A tryptophan, the only one in the target sequence, marked the site studied on a DUF3006 domain-containing protein. It lay on a strand among hydrophobic, polar and acidic residues. The binder was a nanobody.

Target sequence: MEIKVGQYYALESTEEGSTEVNIIKILPNKPNMLDVFVCTETLYIKDGQVCDLYTNDWVKDSIQREATESEIQLFKNTREKMSDLKSYGELVSSE

Starting nanobody: QVQLVESGGGLVQAGGSLRLSCAASGFTSTNYVSAWFRRAPGKEREFVAYIYSTTGRTEYTDSVKGRFTISRDHAKNTVSLQMNSLRPEDTAVYYCAKFVVGMPASSGYWGQGTRVTVSA

Predicted complex (target, then binder):
């Protein structure tokens, strides 16, 4: 599977009855980054609950599939929600 | 508890050879990437070479291609870096690292480094 910047992918695991899904958006590689890694923005989901949205690097071969349309929408909605909260927090703290 | 320990560093004259080794303890993954990085005085850490545990596929930074060879020994759980035709610009602290497939790169394991000095 060819990995493209700006596209969305996923990796899943199920261990001991717990399910983790990471929905990732591919970012441009950093200078001098190994081609075995991919720079991403990651939406971390545990047992169906969104837990975090953060920048992370993954071993490229960890990627299992393309993200579904609904997963992409969840990612975008979560980013938008977090951006709104950050803007509010910055306004309040600047006072 | 995972520990990576590098060995084989030292002082060598230009044109010489050194072989670095990385021993792992407490490491149980079977699907990972082993890598060597180096940090020269006053510079940022840079990639040197990597090898996949499963396929043995390798890659090297351009400046060491044809001179350095990364290899693995599954039985001893070690990874080695054979460095031939050494140059003064190869002077650095060399670090081994391991990155598990399916885990974030930030959860990778690093050794403390072994110093290589190449004199003119």
């Amino acid at each position: 599977m060819e990995i493209k910047v700006g596209q969305y992918y996923a990796l899943e695991s199920t261990e001991e009855g717990s399910t983790e899904v990471n929905i990732i958006k591919i970012l441009p590689n950093k200078p001098n980054m190994l081609d075995v890694f991919v720079c991403t923005e990651t939406l971390y989901i545990k047992d169906g609950q969104v837990c975090d949205l953060y920048t992370n690097d993954w071993v490229k071969d960890s990627i299992q599939r393309e993200a579904t349309e609904s997963e992409i929408q969840l990612f975008k909605n979560t980013r938008e929600k977090m951006s709104d909260l950050k803007s509010y927090g910055e306004l309040v703290s600047s006072e | 508890q995972v520990q990576l320990v590098e060995s084989g560093g030292g002082l060598v004259q230009a044109g010489g050879s050194l072989r670095l080794s990385c021993a792992a303890s407490g490491f149980t993954s079977t699907n990972y990437v082993s890598a060597w990085f180096r940090r020269a005085p006053g510079k940022e850490r840079e990639f040197v070479a990597y090898i996949y545990s499963t396929t043995g596929r390798t890659e090297y930074t351009d400046s060491v291609k044809g001179r350095f060879t990364i290899s693995r020994d599954h039985a001893k759980n070690t990874v080695s870096l054979q460095m031939n035709s050494l140059r003064p610009e190869d002077t650095a602290v060399y670090y081994c690292a391991k990155f598990v497939v399916g885990m974030p790169a930030s959860s990778g394991y690093w050794g403390q480094g072994t110093r290589v000095t190449v004199s003119a």

No affinity was measured, and all structures and outcomes were computed predictions. Each design was made from, and compared with, the parent sequence, meaning the best so far. Numbering is sequential along each chain, not an antibody scheme.

## Design 1: A105T

A105T replaced an alanine in CDR3 whose contacts were unknown, since the starting nanobody could not be placed reliably. The mutation was predicted to be advantageous and was kept. Thr105 lay against target Phe37, Asp57 and Trp58, with a backbone-to-backbone hydrogen bond to Asp57. Its extra bulk may have helped seat the loop along this strand.

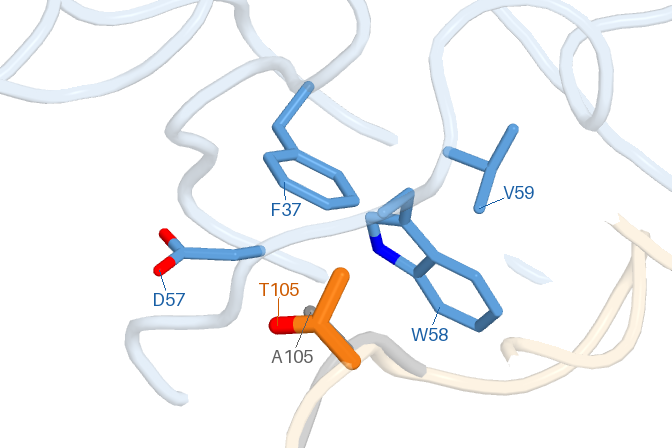
A105T is shown near target Phe37, Asp57 and Trp58, with the old side chain gray, the new one orange and target residues blue. These views use one predicted model apiece and draw its polar contacts as dashes; a bond that most other predictions lack is treated as absent in the text.

## Design 2: T105N

T105N exchanged that threonine, beside target Phe37, Asp57 and Trp58, for an amide. Predicted to be strongly advantageous, it entered the parent sequence. Asn105 kept those contacts, and its backbone bonded to target Asn56. Binder Phe47 and Tyr50 reached target Phe37 and Leu34, respectively, and binder Arg57 paired with Asp35, although binder Pro104 left Asn56. The scattered gains suggested a better seating of the whole nanobody.

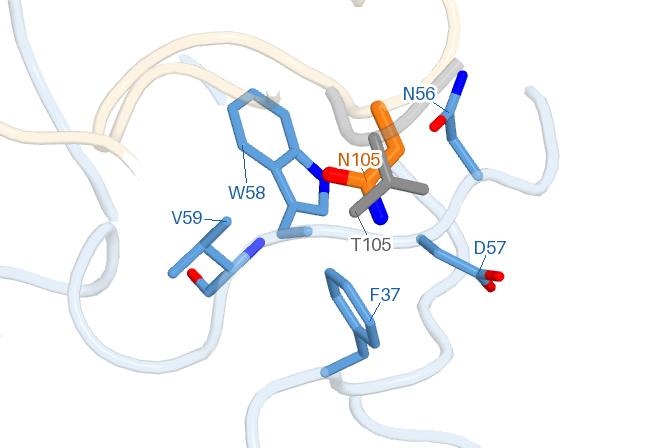
T105N is shown with target Phe37, Asn56, Asp57 and Trp58.

## Design 3: M103V

Met103 in CDR3 only grazed target Trp58 and Ser62 before the mutation M103V. The change was predicted to be severely damaging. Valine brushed Trp58 alone, and binder Phe47 and Tyr50 lost their packing against target Phe37 and Leu34. A short, branched side chain may have shifted the loop.

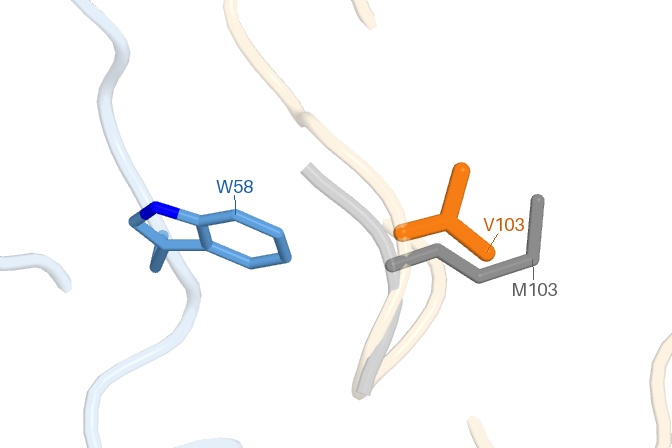
M103V is shown beside target Trp58.

## Design 4: P104L

P104L replaced the CDR3 proline resting on target Trp58. Leucine was predicted to be highly damaging, and no reliable complex emerged. Proline probably both restrained the loop and offered the indole a compact ring to lie against.

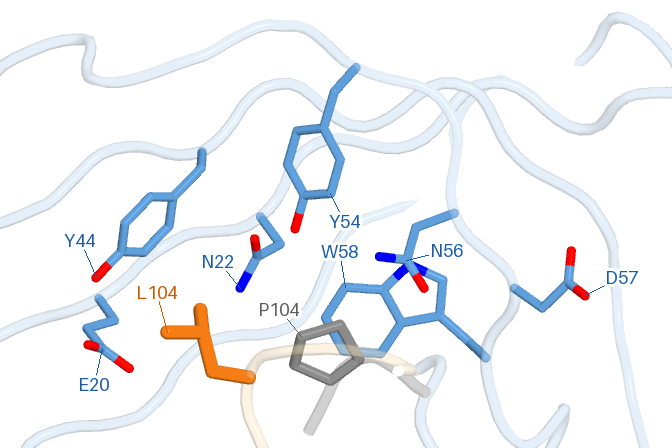
P104L is overlaid on the parent pose near target Tyr54, Asn56 and Trp58.

## Design 5: F99I

Phe99 in CDR3, packed against target Phe37, became isoleucine in F99I. The prediction was strongly damaging, with no dependable binding orientation. Isoleucine remained hydrophobic but presumably could not reproduce the contact between two aromatic rings.

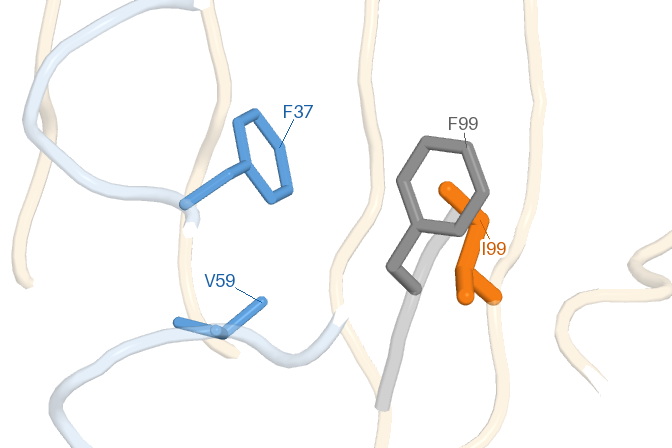
F99I is shown with target Phe37 and Val59.

## Design 6: G102F

G102F added a ring to the CDR3 glycine whose backbone hydrogen-bonded to target Ser62. It was predicted to be severely damaging, leaving the nanobody's placement uncertain. The loop may have needed glycine's small size or its backbone freedom.

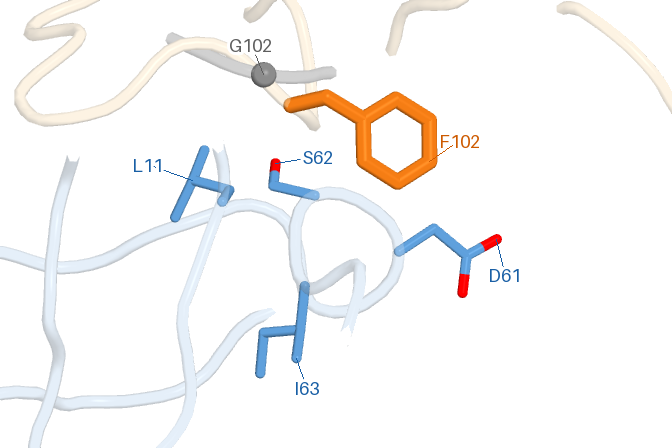
G102F is overlaid on the parent pose near target Leu11, Asp61 and Ser62.

## Design 7: M103S

M103S put a small polar residue where methionine had skimmed target Trp58 and Ser62. This was predicted to be highly damaging, and no credible complex was obtained. Together with valine, serine suggested that short side chains suited this position poorly.

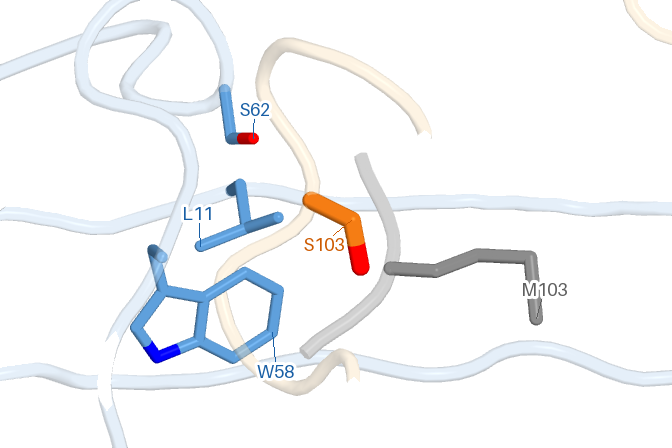
M103S is overlaid on the parent pose near target Leu11, Trp58 and Ser62.

## Design 8: M103Q

The same methionine, in marginal contact with target Trp58 and Ser62, became glutamine in M103Q. The mutation was predicted to be advantageous and was carried forward. Gln103 touched both residues just as lightly, so contacts did not explain the gain. A polar side chain of similar length may have suited the interface edge.

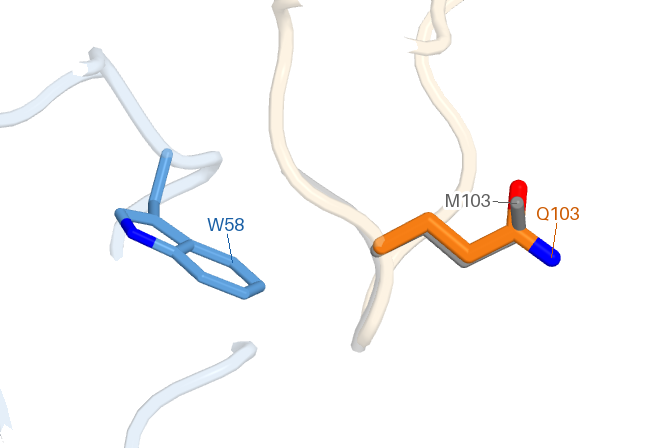
M103Q is shown beside target Trp58.

## Design 9: N105T

N105T restored threonine where Asn105 lay against target Phe37, Asp57 and Trp58. The reversion was predicted to be strongly damaging. Threonine retained the packing and backbone pairing and added hydrogen bonds to target Asn56 and Asp57. However, binder Phe47 left target Met33, and binder Ser106 lost its backbone bond to Asn56. These losses may have outweighed the local gains.

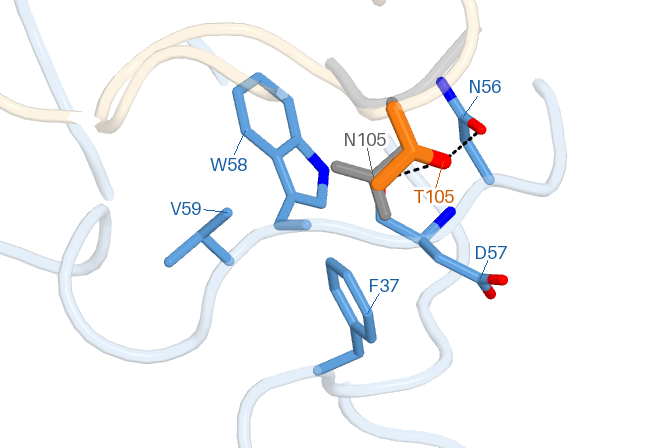
N105T is shown with target Phe37, Asn56, Asp57 and Trp58.

## Design 10: Y50M, Y52K and S106R

Y50M and Y52K in CDR2 were combined with S106R in CDR3. Binder Tyr50 had covered target Leu34 and Val36, while binder Tyr52 had touched Val36 and Asp61, hydrogen-bonding to the latter. Binder Ser106 had bonded to target Asn56 through both backbone and side chain. The combination was predicted to be advantageous and became the parent sequence.

Met50 preserved the hydrophobic contacts, and Lys52 formed a salt bridge with target Asp61. Arg106 formed another with target Asp52, lay against Tyr54 and kept the backbone bond to Asn56. Binder Glu59 also reached target Val36, and the backbone of binder Asn105 bonded to Asn56 again. Matching two acidic residues with positive charges plausibly helped, but no mutation was tested alone.

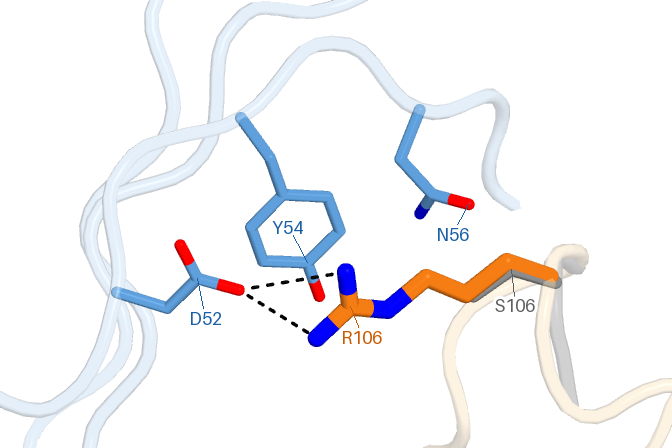
S106R is shown with target Asp52, Tyr54 and Asn56.

## Design 11: K52R

K52R altered the CDR2 lysine paired with target Asp61. Arginine was predicted to be damaging. The salt bridge persisted, so the contacts offered no explanation, though the broader charged group may have fitted less comfortably.

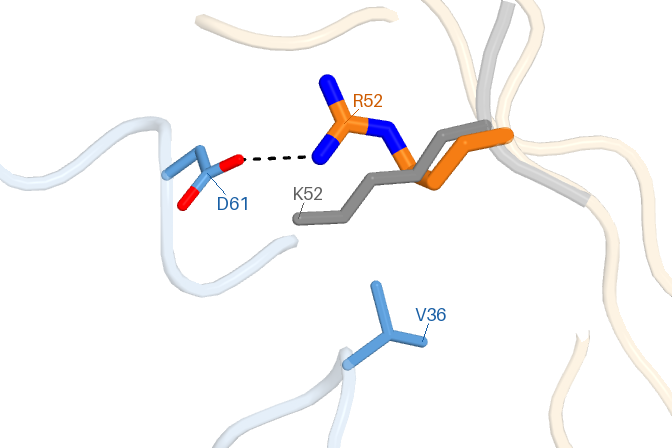
K52R is shown with target Val36 and Asp61.

## Design 12: N105K

N105K introduced a long cationic side chain where asparagine had bonded through its backbone to target Asn56 and Asp57 and touched Trp58. The predicted effect was severely damaging. Lysine kept Asp57 and reached Phe37 but lost Trp58 and Asn56. Binder Arg106 gained a bond to target Asn56, whereas binder Val33 left Phe37 and Val59, and binder Phe47 left Met33. Lysine's length may have disturbed the neighboring hydrophobic patch.

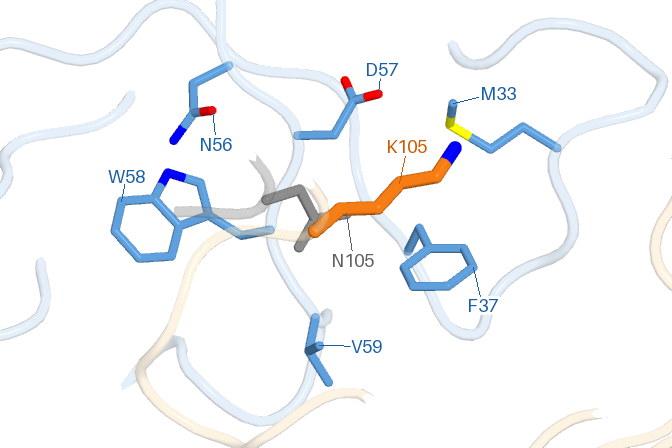
N105K is shown with target Met33, Phe37, Asp57 and Trp58.

## Design 13: V101Q, G102Y and P104N

V101Q, G102Y and P104N changed CDR3 together. Val101 had contacted target Val59, Asp61 and Ser62, while the glycine bonded to Ser62 and the proline rested on Trp58. The set was predicted to be highly damaging and gave no trustworthy complex. Lost nonpolar packing or altered loop shape could have been responsible, but the effects were inseparable.

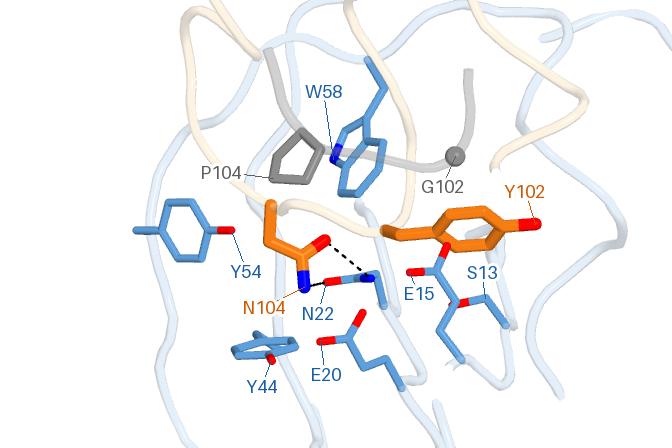
P104N and G102Y are shown with target residues including Tyr44, Tyr54 and Trp58.

## Design 14: R57F, G102E and R106H

R57F replaced a CDR2 arginine that grazed target Asp35, and G102E replaced the glycine bonded to Ser62. R106H removed the arginine engaging target Asp52, Tyr54 and Asn56. Together they were predicted to be strongly damaging, and the nanobody could not be positioned reliably. Making it more negative against an acidic site may have compounded the loss of glycine.

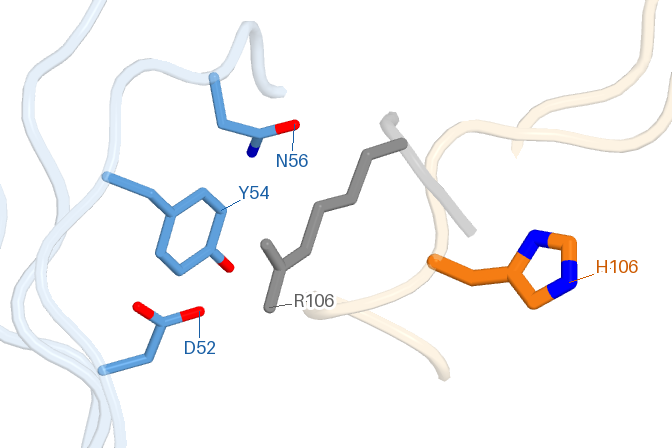
R106H is overlaid on the parent pose near target Asp52, Tyr54 and Asn56.

## Design 15: P104Y

P104Y substituted an aromatic ring for the proline on target Trp58. Tyrosine was predicted to be severely damaging, with no convincing placement. As with leucine, a larger surface apparently could not replace proline's compact, constrained shape.

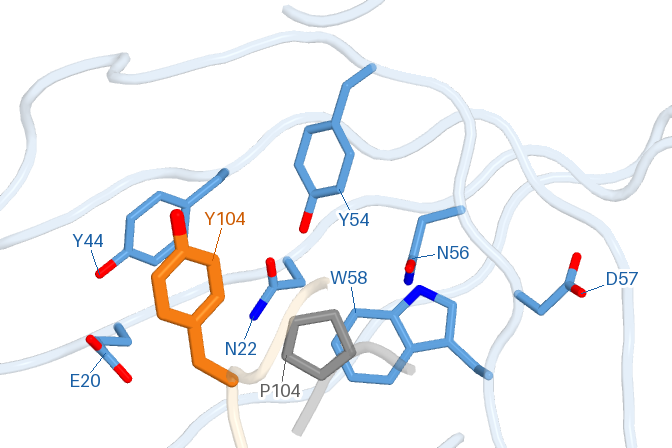
P104Y is overlaid on the parent pose near target Tyr54, Asn56 and Trp58.

## Design 16: N105T

N105T recurred in the newer parent sequence, where Asn105 contacted target Asn56, Asp57 and Trp58. It was predicted to be damaging, though by a smaller margin than before. Threonine again touched target Phe37 and made side-chain bonds to Asn56 and Asp57, but the backbone bond to Asn56 disappeared and binder Val33 left Phe37. Threonine again seemed to disturb packing elsewhere.

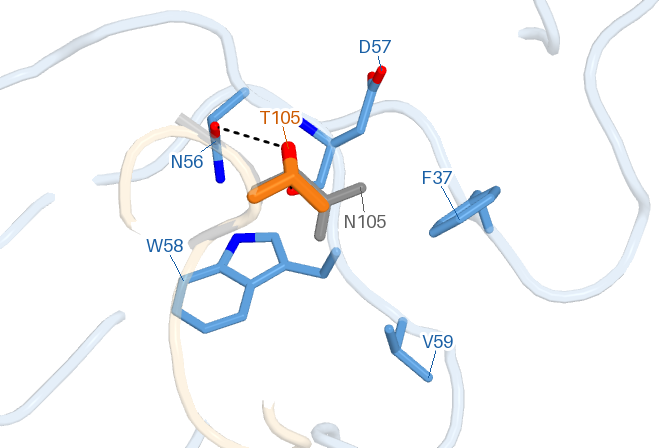
N105T is shown with target Phe37, Asn56, Asp57 and Trp58.

## Design 17: G102M

G102M placed a flexible side chain on the glycine bonded to target Ser62. Predicted to be highly damaging, it left the binding geometry unresolved. The difficulty at this position thus appeared to extend beyond rigid aromatic rings.

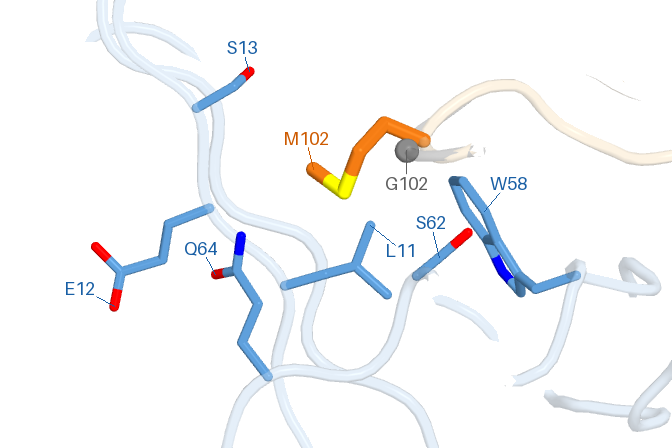
G102M is shown with target Leu11, Trp58 and Ser62.

## Design 18: M50Y, G102S and N105D

M50Y restored tyrosine where methionine covered target Leu34 and Val36. G102S and N105D changed the residues bonded to target Ser62 and to Asn56 and Asp57, respectively. The combination was predicted to be strongly damaging, and no reliable complex resulted. Losing glycine or placing a carboxylate near target Asp57 could have contributed, but neither was isolated here.

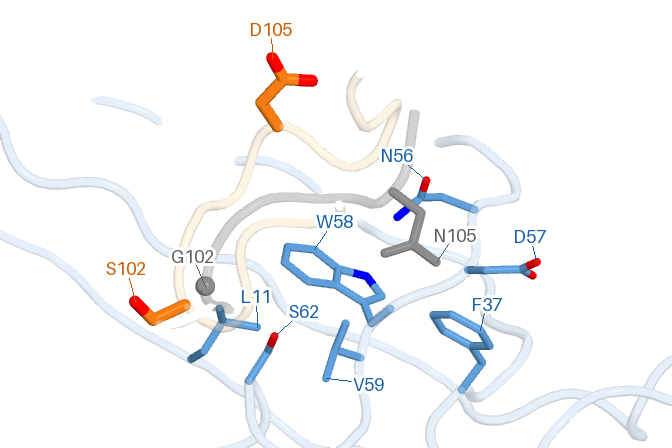
N105D and G102S are overlaid on the parent pose near target Asn56, Asp57, Trp58 and Ser62.

## Design 19: G102Q

G102Q gave a polar amide to the glycine position bonded to target Ser62. Glutamine was predicted to be severely damaging, with no dependable orientation. Every design lacking Gly102 had fared similarly, suggesting a constraint of space or backbone shape rather than polarity.

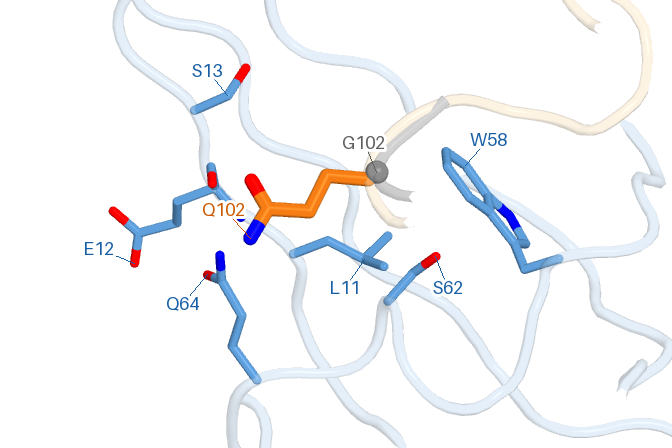
G102Q is shown with target Leu11, Trp58 and Ser62.

## The final design and the target's preferences

Design 10 was the best overall and was predicted to be far better than the start. It carried Y50M, Y52K, M103Q, A105N and S106R.

Final sequence: QVQLVESGGGLVQAGGSLRLSCAASGFTSTNYVSAWFRRAPGKEREFVAMIKSTTGRTEYTDSVKGRFTISRDHAKNTVSLQMNSLRPEDTAVYYCAKFVVGQPNRSGYWGQGTRVTVSA

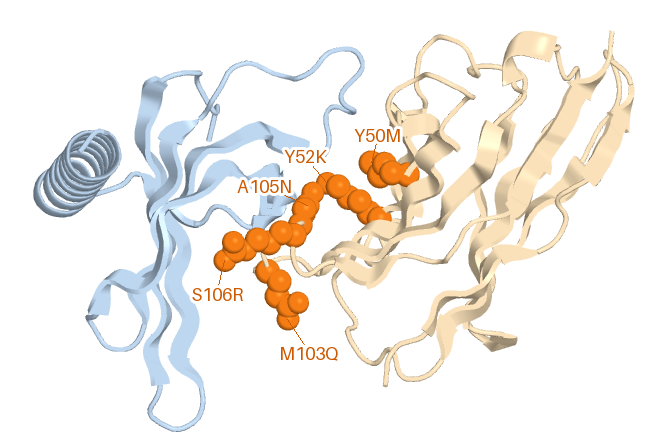
The final complex is shown with the target pale blue, the binder pale orange and side chains differing from the start as orange spheres.

The predictions favored a CDR3 fitted closely to the target strand bearing Trp58. This meant glycine at binder position 102 bonding to target Ser62, proline at 104 against Trp58, and asparagine at 105 pairing its backbone with Asp57. Position 103 favored a long side chain, preferably glutamine, despite minimal contact.

Binder Val33, Phe47, Met50, Phe99 and Val101 covered the hydrophobic patch of target Met33, Leu34, Val36, Phe37 and Val59, with an aromatic ring preferred over isoleucine at 99. Binder Glu59 bonded to the backbone of target Asp35 and Val36, despite lying near Asp35's like charge. Lysine at binder position 52 and arginine at 106, favored as a group with Met50, complemented target Asp61 and Asp52, respectively.

The predictions argued against any side chain at 102, short residues at 103, replacing Pro104, threonine or lysine at 105, and arginine at 52. They also disfavored extra hydrogen bonds that came at the expense of hydrophobic packing elsewhere.